# Mutating an antibody Fv against a bacterial 8-oxo-dGTP diphosphatase

The target, a bacterial 8-oxo-dGTP diphosphatase: MKVVKVTGAIIQNKNKFLICRRGPNEKASGYWEFPGGKLELNETLEDCMLRELKEELCIDGVLHSLYDNYSFKAKEVTYDLYFFRIKKYHGKLTKTVHDAIKWVELKDFDNYSFLPGDEPLITKLKKDDNI

The starting Fv: VH: QVQLQESGPGLVAPSQSLSITCTVSGFSLTKYLVNWVRQPPGKGLEWLGMIEPDGDTEYNSALKSRLSISKDNSKSQVFLKMNSLHTDDTARYYCAREDLGGLAYWGQGTTVTVSS VL: DIVLTQSPASLSASVGETVTITCRASGNVGYNLAWYQQKQGKSPQLLVYYVSNLLDGVPSRFSGSGSGTQYSLKINSLQPDDFGSYYCQHHDDTFTFGGGTKLEIK

Computed backbone of the complex, before any changes:
Amino acid sequence: MKVVKVTGAIIQNKNKFLICRRGPNEKASGYWEFPGGKLELNETLEDCMLRELKEELCIDGVLHSLYDNYSFKAKEVTYDLYFFRIKKYHGKLTKTVHDAIKWVELKDFDNYSFLPGDEPLITKLKKDDNI
Amino acid sequence: QVQLQESGPGLVAPSQSLSITCTVSGFSLTKYLVNWVRQPPGKGLEWLGMIEPDGDTEYNSALKSRLSISKDNSKSQVFLKMNSLHTDDTARYYCAREDLGGLAYWGQGTTVTVSS
Amino acid sequence: DIVLTQSPASLSASVGETVTITCRASGNVGYNLAWYQQKQGKSPQLLVYYVSNLLDGVPSRFSGSGSGTQYSLKINSLQPDDFGSYYCQHHDDTFTFGGGTKLEIK
Repeated sequence: MKVVKVTGAIIQNKNKFLICRRGPNEKASGYWEFPGGKLELNETLEDCMLRELKEELCIDGVLHSLYDNYSFKAKEVTYDLYFFRIKKYHGKLTKTVHDAIKWVELKDFDNYSFLPGDEPLITKLKKDDNI
Repeated sequence: QVQLQESGPGLVAPSQSLSITCTVSGFSLTKYLVNWVRQPPGKGLEWLGMIEPDGDTEYNSALKSRLSISKDNSKSQVFLKMNSLHTDDTARYYCAREDLGGLAYWGQGTTVTVSS
Repeated sequence: DIVLTQSPASLSASVGETVTITCRASGNVGYNLAWYQQKQGKSPQLLVYYVSNLLDGVPSRFSGSGSGTQYSLKINSLQPDDFGSYYCQHHDDTFTFGGGTKLEIK
């Protein structure tokens, strides 16, 4: 069983969350996700999260905390998902690999088709009275 | 290699101010937070505050009125200032860098004694 | 503000015994809890991160566990090198340490 560690960013402005649509050159094109990516060799989870924010959105982020961690199995791969809350960022949000980015309230998330691996996070966010 | 080193006055009189410098190497202050922690003799660890890459600070609420943290990114230095010292402020003072969800890198610390 | 209450404050144990140190949080801290070891005269060292992950080089006889507001550090088969002080720590916008547990040789 192959295990792949993946980071994802929870970027919030008031009651809205940043979500990103996977572009035409990506697997699962057209699905929405929290931005992030796979852990690379010799990097920590935090360094991975910051690198992905820079690469995908052209921002320098400041991490707040680890919000959720869970496993998601797809075929022969188990994804170990780590979702970090982002305290703030510097720079202009500029999509590089995604074909859309949007600020969306949780109550409107049902209007978007998310990656299956992100659904447990969305469920947790909707139940969280402190978010 | 990530390294942090504290430099402080050693002995300071009550009611005066404390200034400690943390000199860092192996990482950039524009990318990583630095924290200050102290430990009175024979006692536990007390978080004092931190400075973020952009210069924003957070402080221990009980000490906030007496603390000031600043930095000079070009010199790779972080500064801790504490005003209105009491003998209870006698402690070993550490700077530390965050990683892995905790304080992964620590300086050796510097002892400050507040005594008349 | 989250307050971390460690127990016991001190503990005497013999080499080969198993001990458990607890950390209770005043509110839900989730995954953001770490454990530190501090040997006499040395700087603290990160031991466990995100509740249950051991730093590289930490012996497998250490284990962290817990969720919500209740967390534990367990040390199986104590060795001479394990004696010292242990601290739990939580972070969000600020950092908070527990009061510490001093583990002494009996």

HC and LC mark the antibody's heavy and light chains, each numbered sequentially. All structures and outcomes here are computed, not measured.

The target site has an acidic side, where T44 leads into a helix carrying L45, E46 and D47. Its strands supply a stretch from V62 to N69, the aromatic F84, and a basic patch of K87 and K88 near H90.

At the start, acidic residues in HC CDR2 face the basic patch, HC CDR1 and CDR3 meet the acidic side, and the light chain covers H64 through N69, reaching E46 too. Each design is compared with the parent sequence, the best one so far.

## LC Y50→M/D93→S

With LC Y50→M/D93→S, predicted affinity falls sharply, and no reliable pose emerges. LC Y50 in the parent hydrogen bonds to target E46 and lies against L66 and F84, while LC D93 engages target H64 and K87. Methionine cannot supply that hydrogen bond and serine has no charge for the lysine, so either loss could matter.

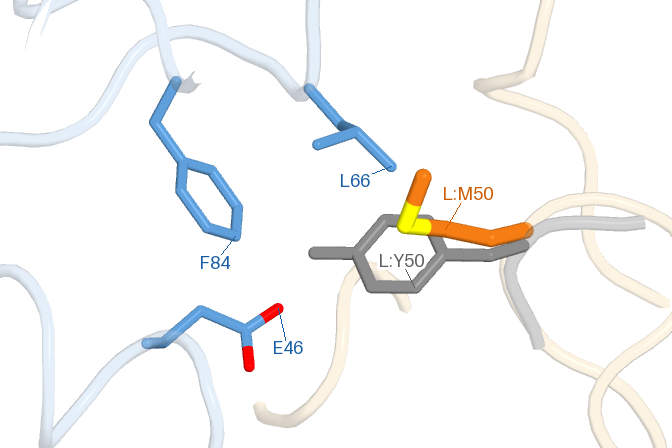
LC Y50→M overlaid on the parent pose near target E46, L66 and F84, with the old side chain gray, the new one orange and the target blue. In every panel, a dashed line is a polar contact in that particular model; some don't hold up in repeat predictions, and the text doesn't count them.

## LC Y50→R/D93→I

LC Y50→R/D93→I also brings a steep fall in predicted affinity, with no dependable pose. Arginine could in principle pair with target E46, but may fit poorly against hydrophobic L66 and F84. Isoleucine, meanwhile, removes the polar group at LC 93.

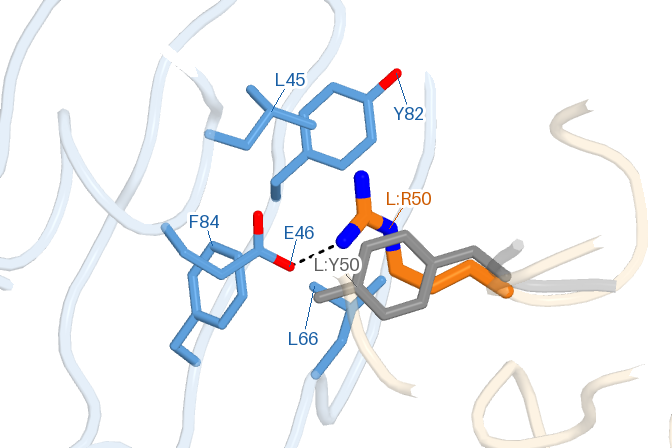
LC Y50→R beside target E46, L66 and F84.

## LC Y31→L/D92→E

Predicted affinity rises with LC Y31→L/D92→E, and both mutations enter the parent sequence. LC Y31 lay along target L66 through N69, hydrogen bonding to D68 and the N69 backbone. Leucine gives up those bonds but still rests on L66 and D68. The longer LC E92 keeps its contact with target H64 and reaches S65, while LC N32 loses some packing against target L66.

The tyrosine's hydrogen bonds appear dispensable, perhaps because water can satisfy the same groups. Neither mutation can take the credit alone.

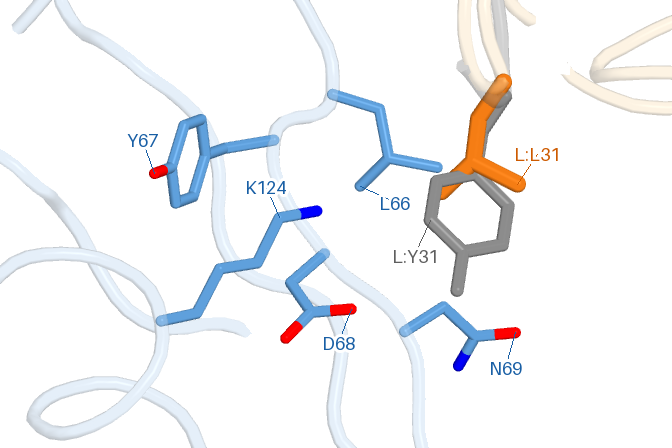
LC Y31→L against target L66, Y67, D68 and N69.

## HC L100→Y

HC L100→Y raises predicted affinity and is carried forward. Both residues sit against target T44 and hydrogen bond to E46 through their backbone, so the contacts do not explain the gain. A broad ring may simply cover the threonine better.

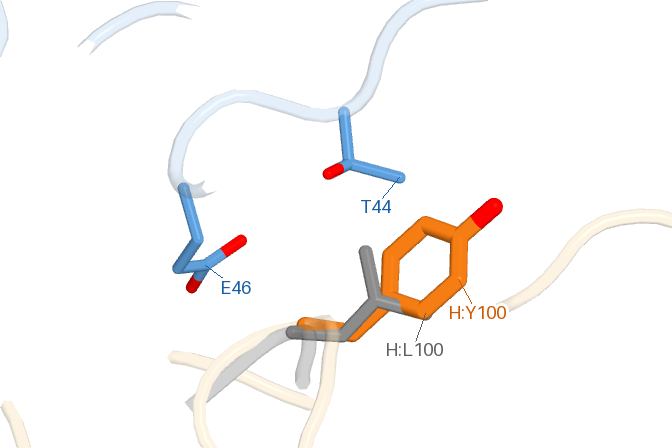
HC L100→Y next to target T44 and E46.

## HC D56→R with LC D93→E

Combining HC D56→R with LC D93→E makes predicted affinity plunge and leaves the pose uncertain. HC D56 forms a salt bridge with target K88, so arginine would turn attraction into repulsion. That seems the likelier cause, though lengthening LC D93 could also disturb its hydrogen bond to target H64.

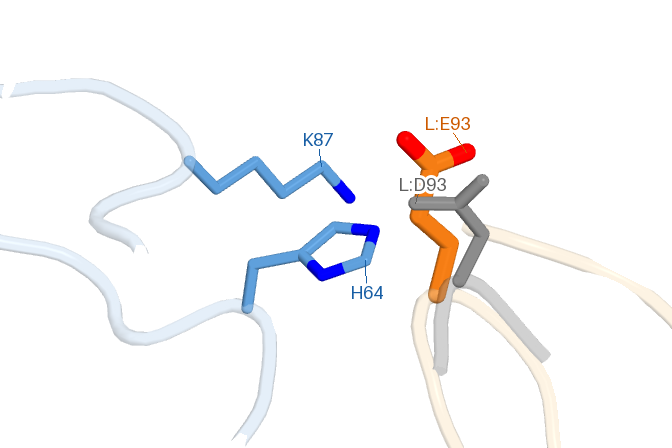
LC D93→E overlaid on the parent pose near target H64 and K87.

## HC K31→G/Y100→L

Predicted affinity falls for HC K31→G/Y100→L. HC K31 has no lasting target contact, and glycine only grazes target L50. HC L100 keeps the contacts with target T44 and E46, but returning to leucine undoes an earlier gain, which could account for the decline.

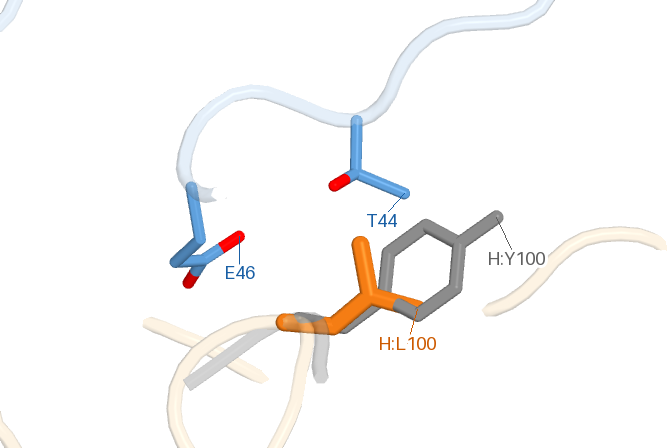
HC Y100→L beside target T44 and E46.

## HC D99→W with LC Y50→P

HC D99→W with LC Y50→P lowers predicted affinity drastically, and no convincing complex forms. HC D99 sits close to the like charges of target E46 and D47, but it also hydrogen bonds to T44. Tryptophan would remove the repulsion while giving up the carboxylate's bond and adding bulk. Proline strips LC 50 of its ring and hydroxyl, so the two effects cannot be separated.

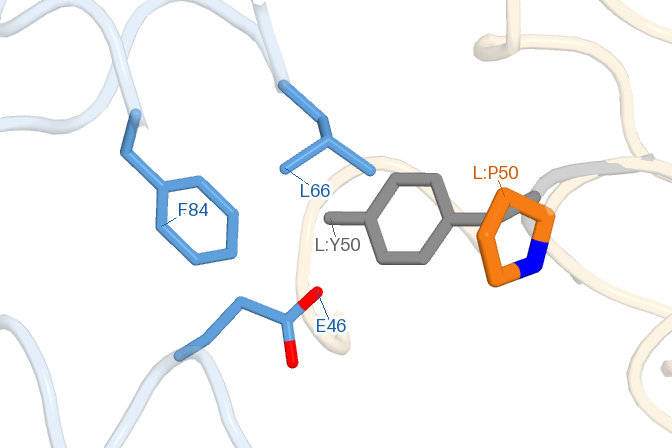
LC Y50→P overlaid on the parent pose near target E46, L66 and F84.

## HC E52→D/P53→V

After HC E52→D/P53→V, predicted affinity falls. HC E52 forms salt bridges to both target K87 and K88, whereas the shorter aspartate reaches only K88. HC E58 loses its bridge to K87 as well. Proline and valine at HC 53 both just brush target V62, so reduced reach is the more visible explanation.

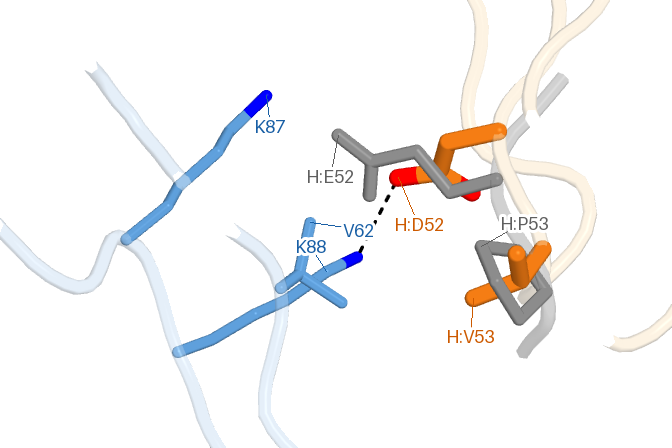
HC E52→D/P53→V near target V62, K87 and K88.

## HC Y100→L with LC F95→I

Pairing HC Y100→L with LC F95→I reduces predicted affinity. HC 100 keeps its contacts, and neither residue at LC 95 steadily touches the target. LC D93 regains a salt bridge to target K87 that had lapsed in the parent, yet the design still trails, consistent with a preference for tyrosine at HC 100.

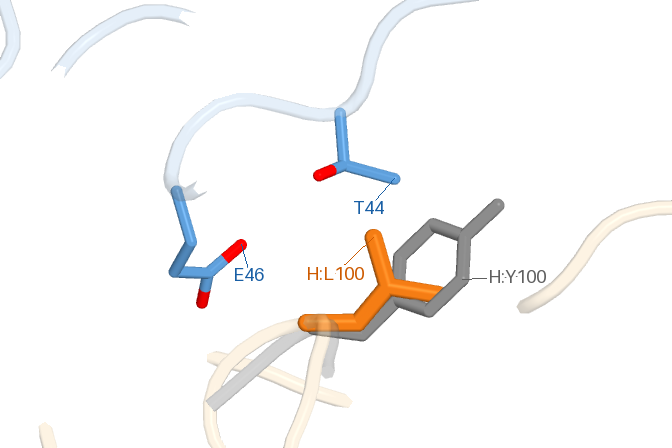
HC Y100→L with target T44 and E46.

## HC Y100→S/G101→R

Predicted affinity drops a long way with HC Y100→S/G101→R, and the pose cannot be trusted. Both parent residues hydrogen bond to target E46 through their backbone. Serine offers target T44 little surface, and replacing glycine with arginine may crowd or reshape the loop, outweighing any attraction to the acid.

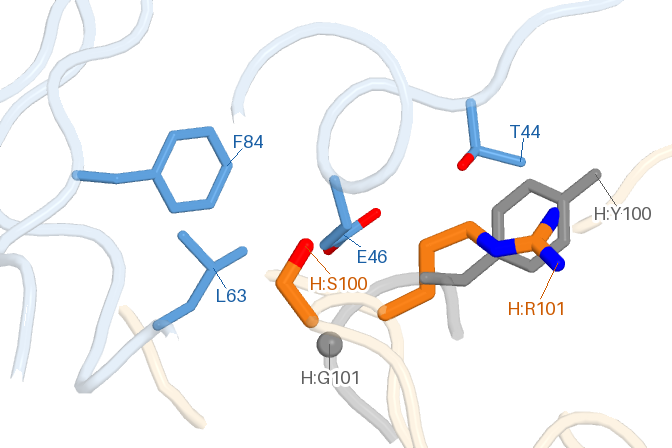
HC Y100→S/G101→R overlaid on the parent pose near target T44, E46, L63 and F84.

## HC Y32→F

HC Y32→F on its own lowers predicted affinity. The tyrosine hydrogen bonds to target D47 and presses against it, while phenylalanine makes only glancing contact. Since the hydroxyl is the sole difference, its bond probably holds the ring in place.

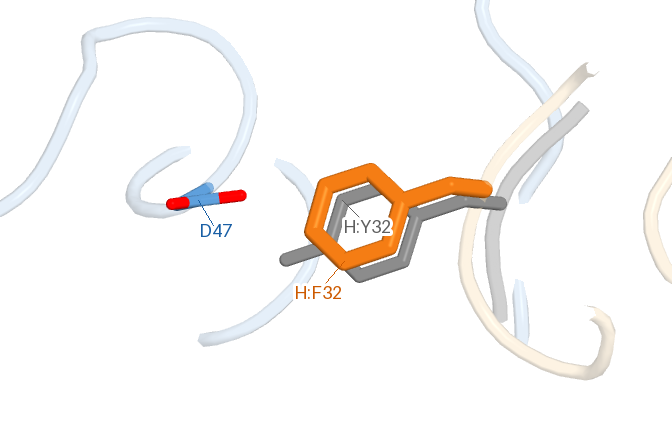
HC Y32→F beside target D47.

## LC L31→F/E92→D

LC L31→F/E92→D leaves predicted affinity about level, so the parent sequence stays. Phenylalanine covers target L66, D68 and N69, as leucine does in the current parent, while the shorter LC D92 nearly loses touch with target H64. LC 31 seems to accept either hydrophobic residue, although opposing effects could be cancelling.

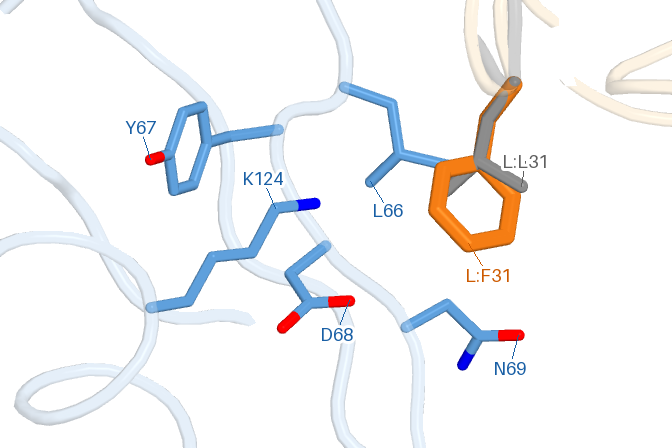
LC L31→F along target L66, Y67, D68 and N69.

## HC E52→D with LC L31→Y

Predicted affinity declines under HC E52→D with LC L31→Y. The tyrosine restores hydrogen bonds to target D68 and the N69 backbone, but HC 52 and E58 again lose their salt bridges to target K87. The repeat points toward the short aspartate, though the tyrosine may contribute.

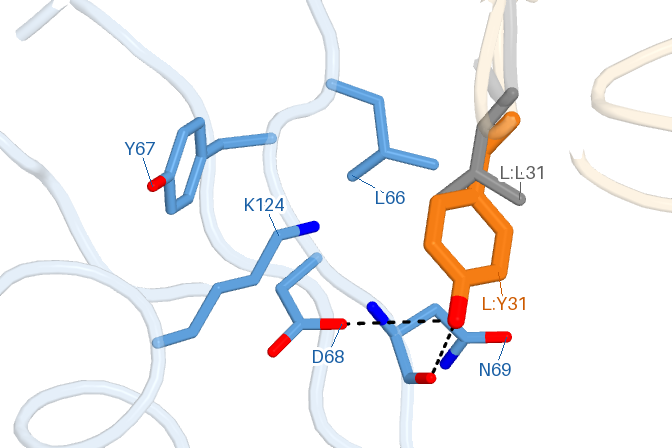
LC L31→Y along target L66, Y67, D68 and N69.

## HC Y32→F with LC Y50→H

HC Y32→F with LC Y50→H sends predicted affinity far down, without a credible pose. The tyrosines that bond to target D47 and E46 are both gone. HC Y32→F alone is less damaging, which suggests that histidine's smaller ring is a poor substitute at LC 50.

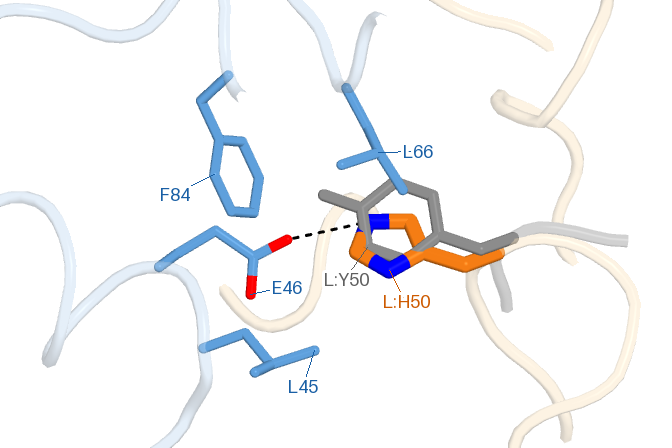
LC Y50→H near target L45, E46, L66 and F84.

## LC H91→R/D93→P

With LC H91→R/D93→P, predicted affinity rises, and the pair joins the parent sequence. LC H91 hardly reached target H64, but arginine hydrogen bonds to the backbone of both L63 and H64. Proline trades the aspartate's hydrogen bond for packing against H64, and LC E92 again rests on target S65.

Arginine's long side chain suits exposed backbone carbonyls, and proline may stiffen the loop. Their separate contributions are unknown.

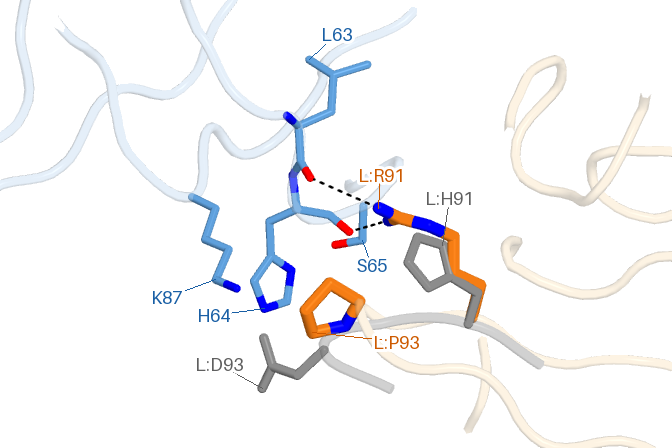
LC H91→R/D93→P near target L63, H64, S65 and K87.

## LC Y50→K

The single mutation LC Y50→K causes a large fall in predicted affinity, and no well-defined pose remains. The parent's tyrosine nestles against target L45, L66 and F84 while hydrogen bonding to E46. Lysine could complement that acid, but charge apparently cannot replace the ring's fit, in keeping with the other designs that changed this position.

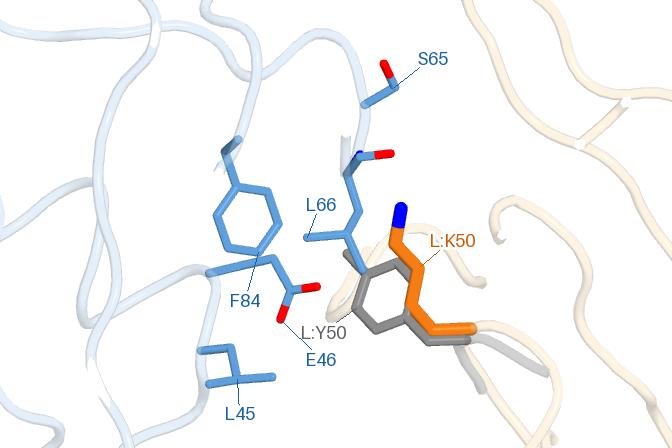
LC Y50→K overlaid on the parent pose near target L45, E46, L66 and F84.

## What this target wants

The best design overall: VH: QVQLQESGPGLVAPSQSLSITCTVSGFSLTKYLVNWVRQPPGKGLEWLGMIEPDGDTEYNSALKSRLSISKDNSKSQVFLKMNSLHTDDTARYYCAREDYGGLAYWGQGTTVTVSS VL: DIVLTQSPASLSASVGETVTITCRASGNVGLNLAWYQQKQGKSPQLLVYYVSNLLDGVPSRFSGSGSGTQYSLKINSLQPDDFGSYYCQHREPTFTFGGGTKLEIK

It carries HC L100→Y and LC Y31→L/H91→R/D92→E/D93→P. Its interface is confidently modelled, and its predicted affinity is far above the starting Fv's.

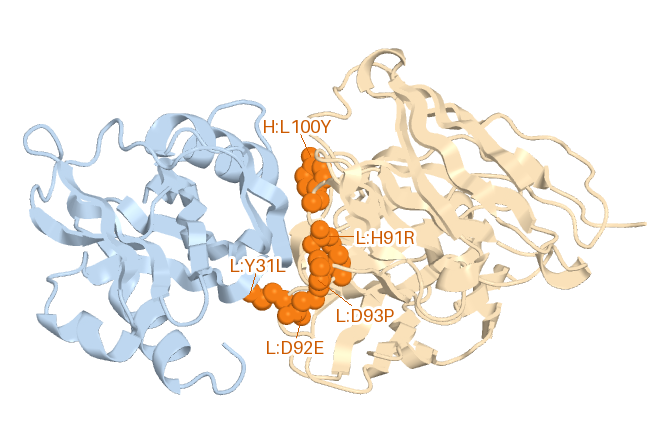
The final complex, with the target pale blue, the Fv pale orange and side chains that differ from the start as orange spheres.

On the target's acidic side, the predictions favor tyrosines: LC Y50 to bond with E46 and cover its hydrophobic neighbors, HC Y32 to bond with D47, and HC Y100 to lie against T44. They also support keeping HC D99 and G101, though each was changed only alongside another residue.

Opposite target K87 and K88, they favor the acidic cluster of HC E52, D54, D56 and E58, with glutamate's reach at position 52. Along the strand, they favor leucine or perhaps phenylalanine at LC 31, and LC R91, E92 and P93 together around target H64.

The predictions argue against replacing LC Y50, removing the hydroxyl of HC Y32, shortening HC E52 or putting positive charge opposite the lysines. Adding a basic residue near target E46 never helps in these designs, where fit appears to count for more than charge alone.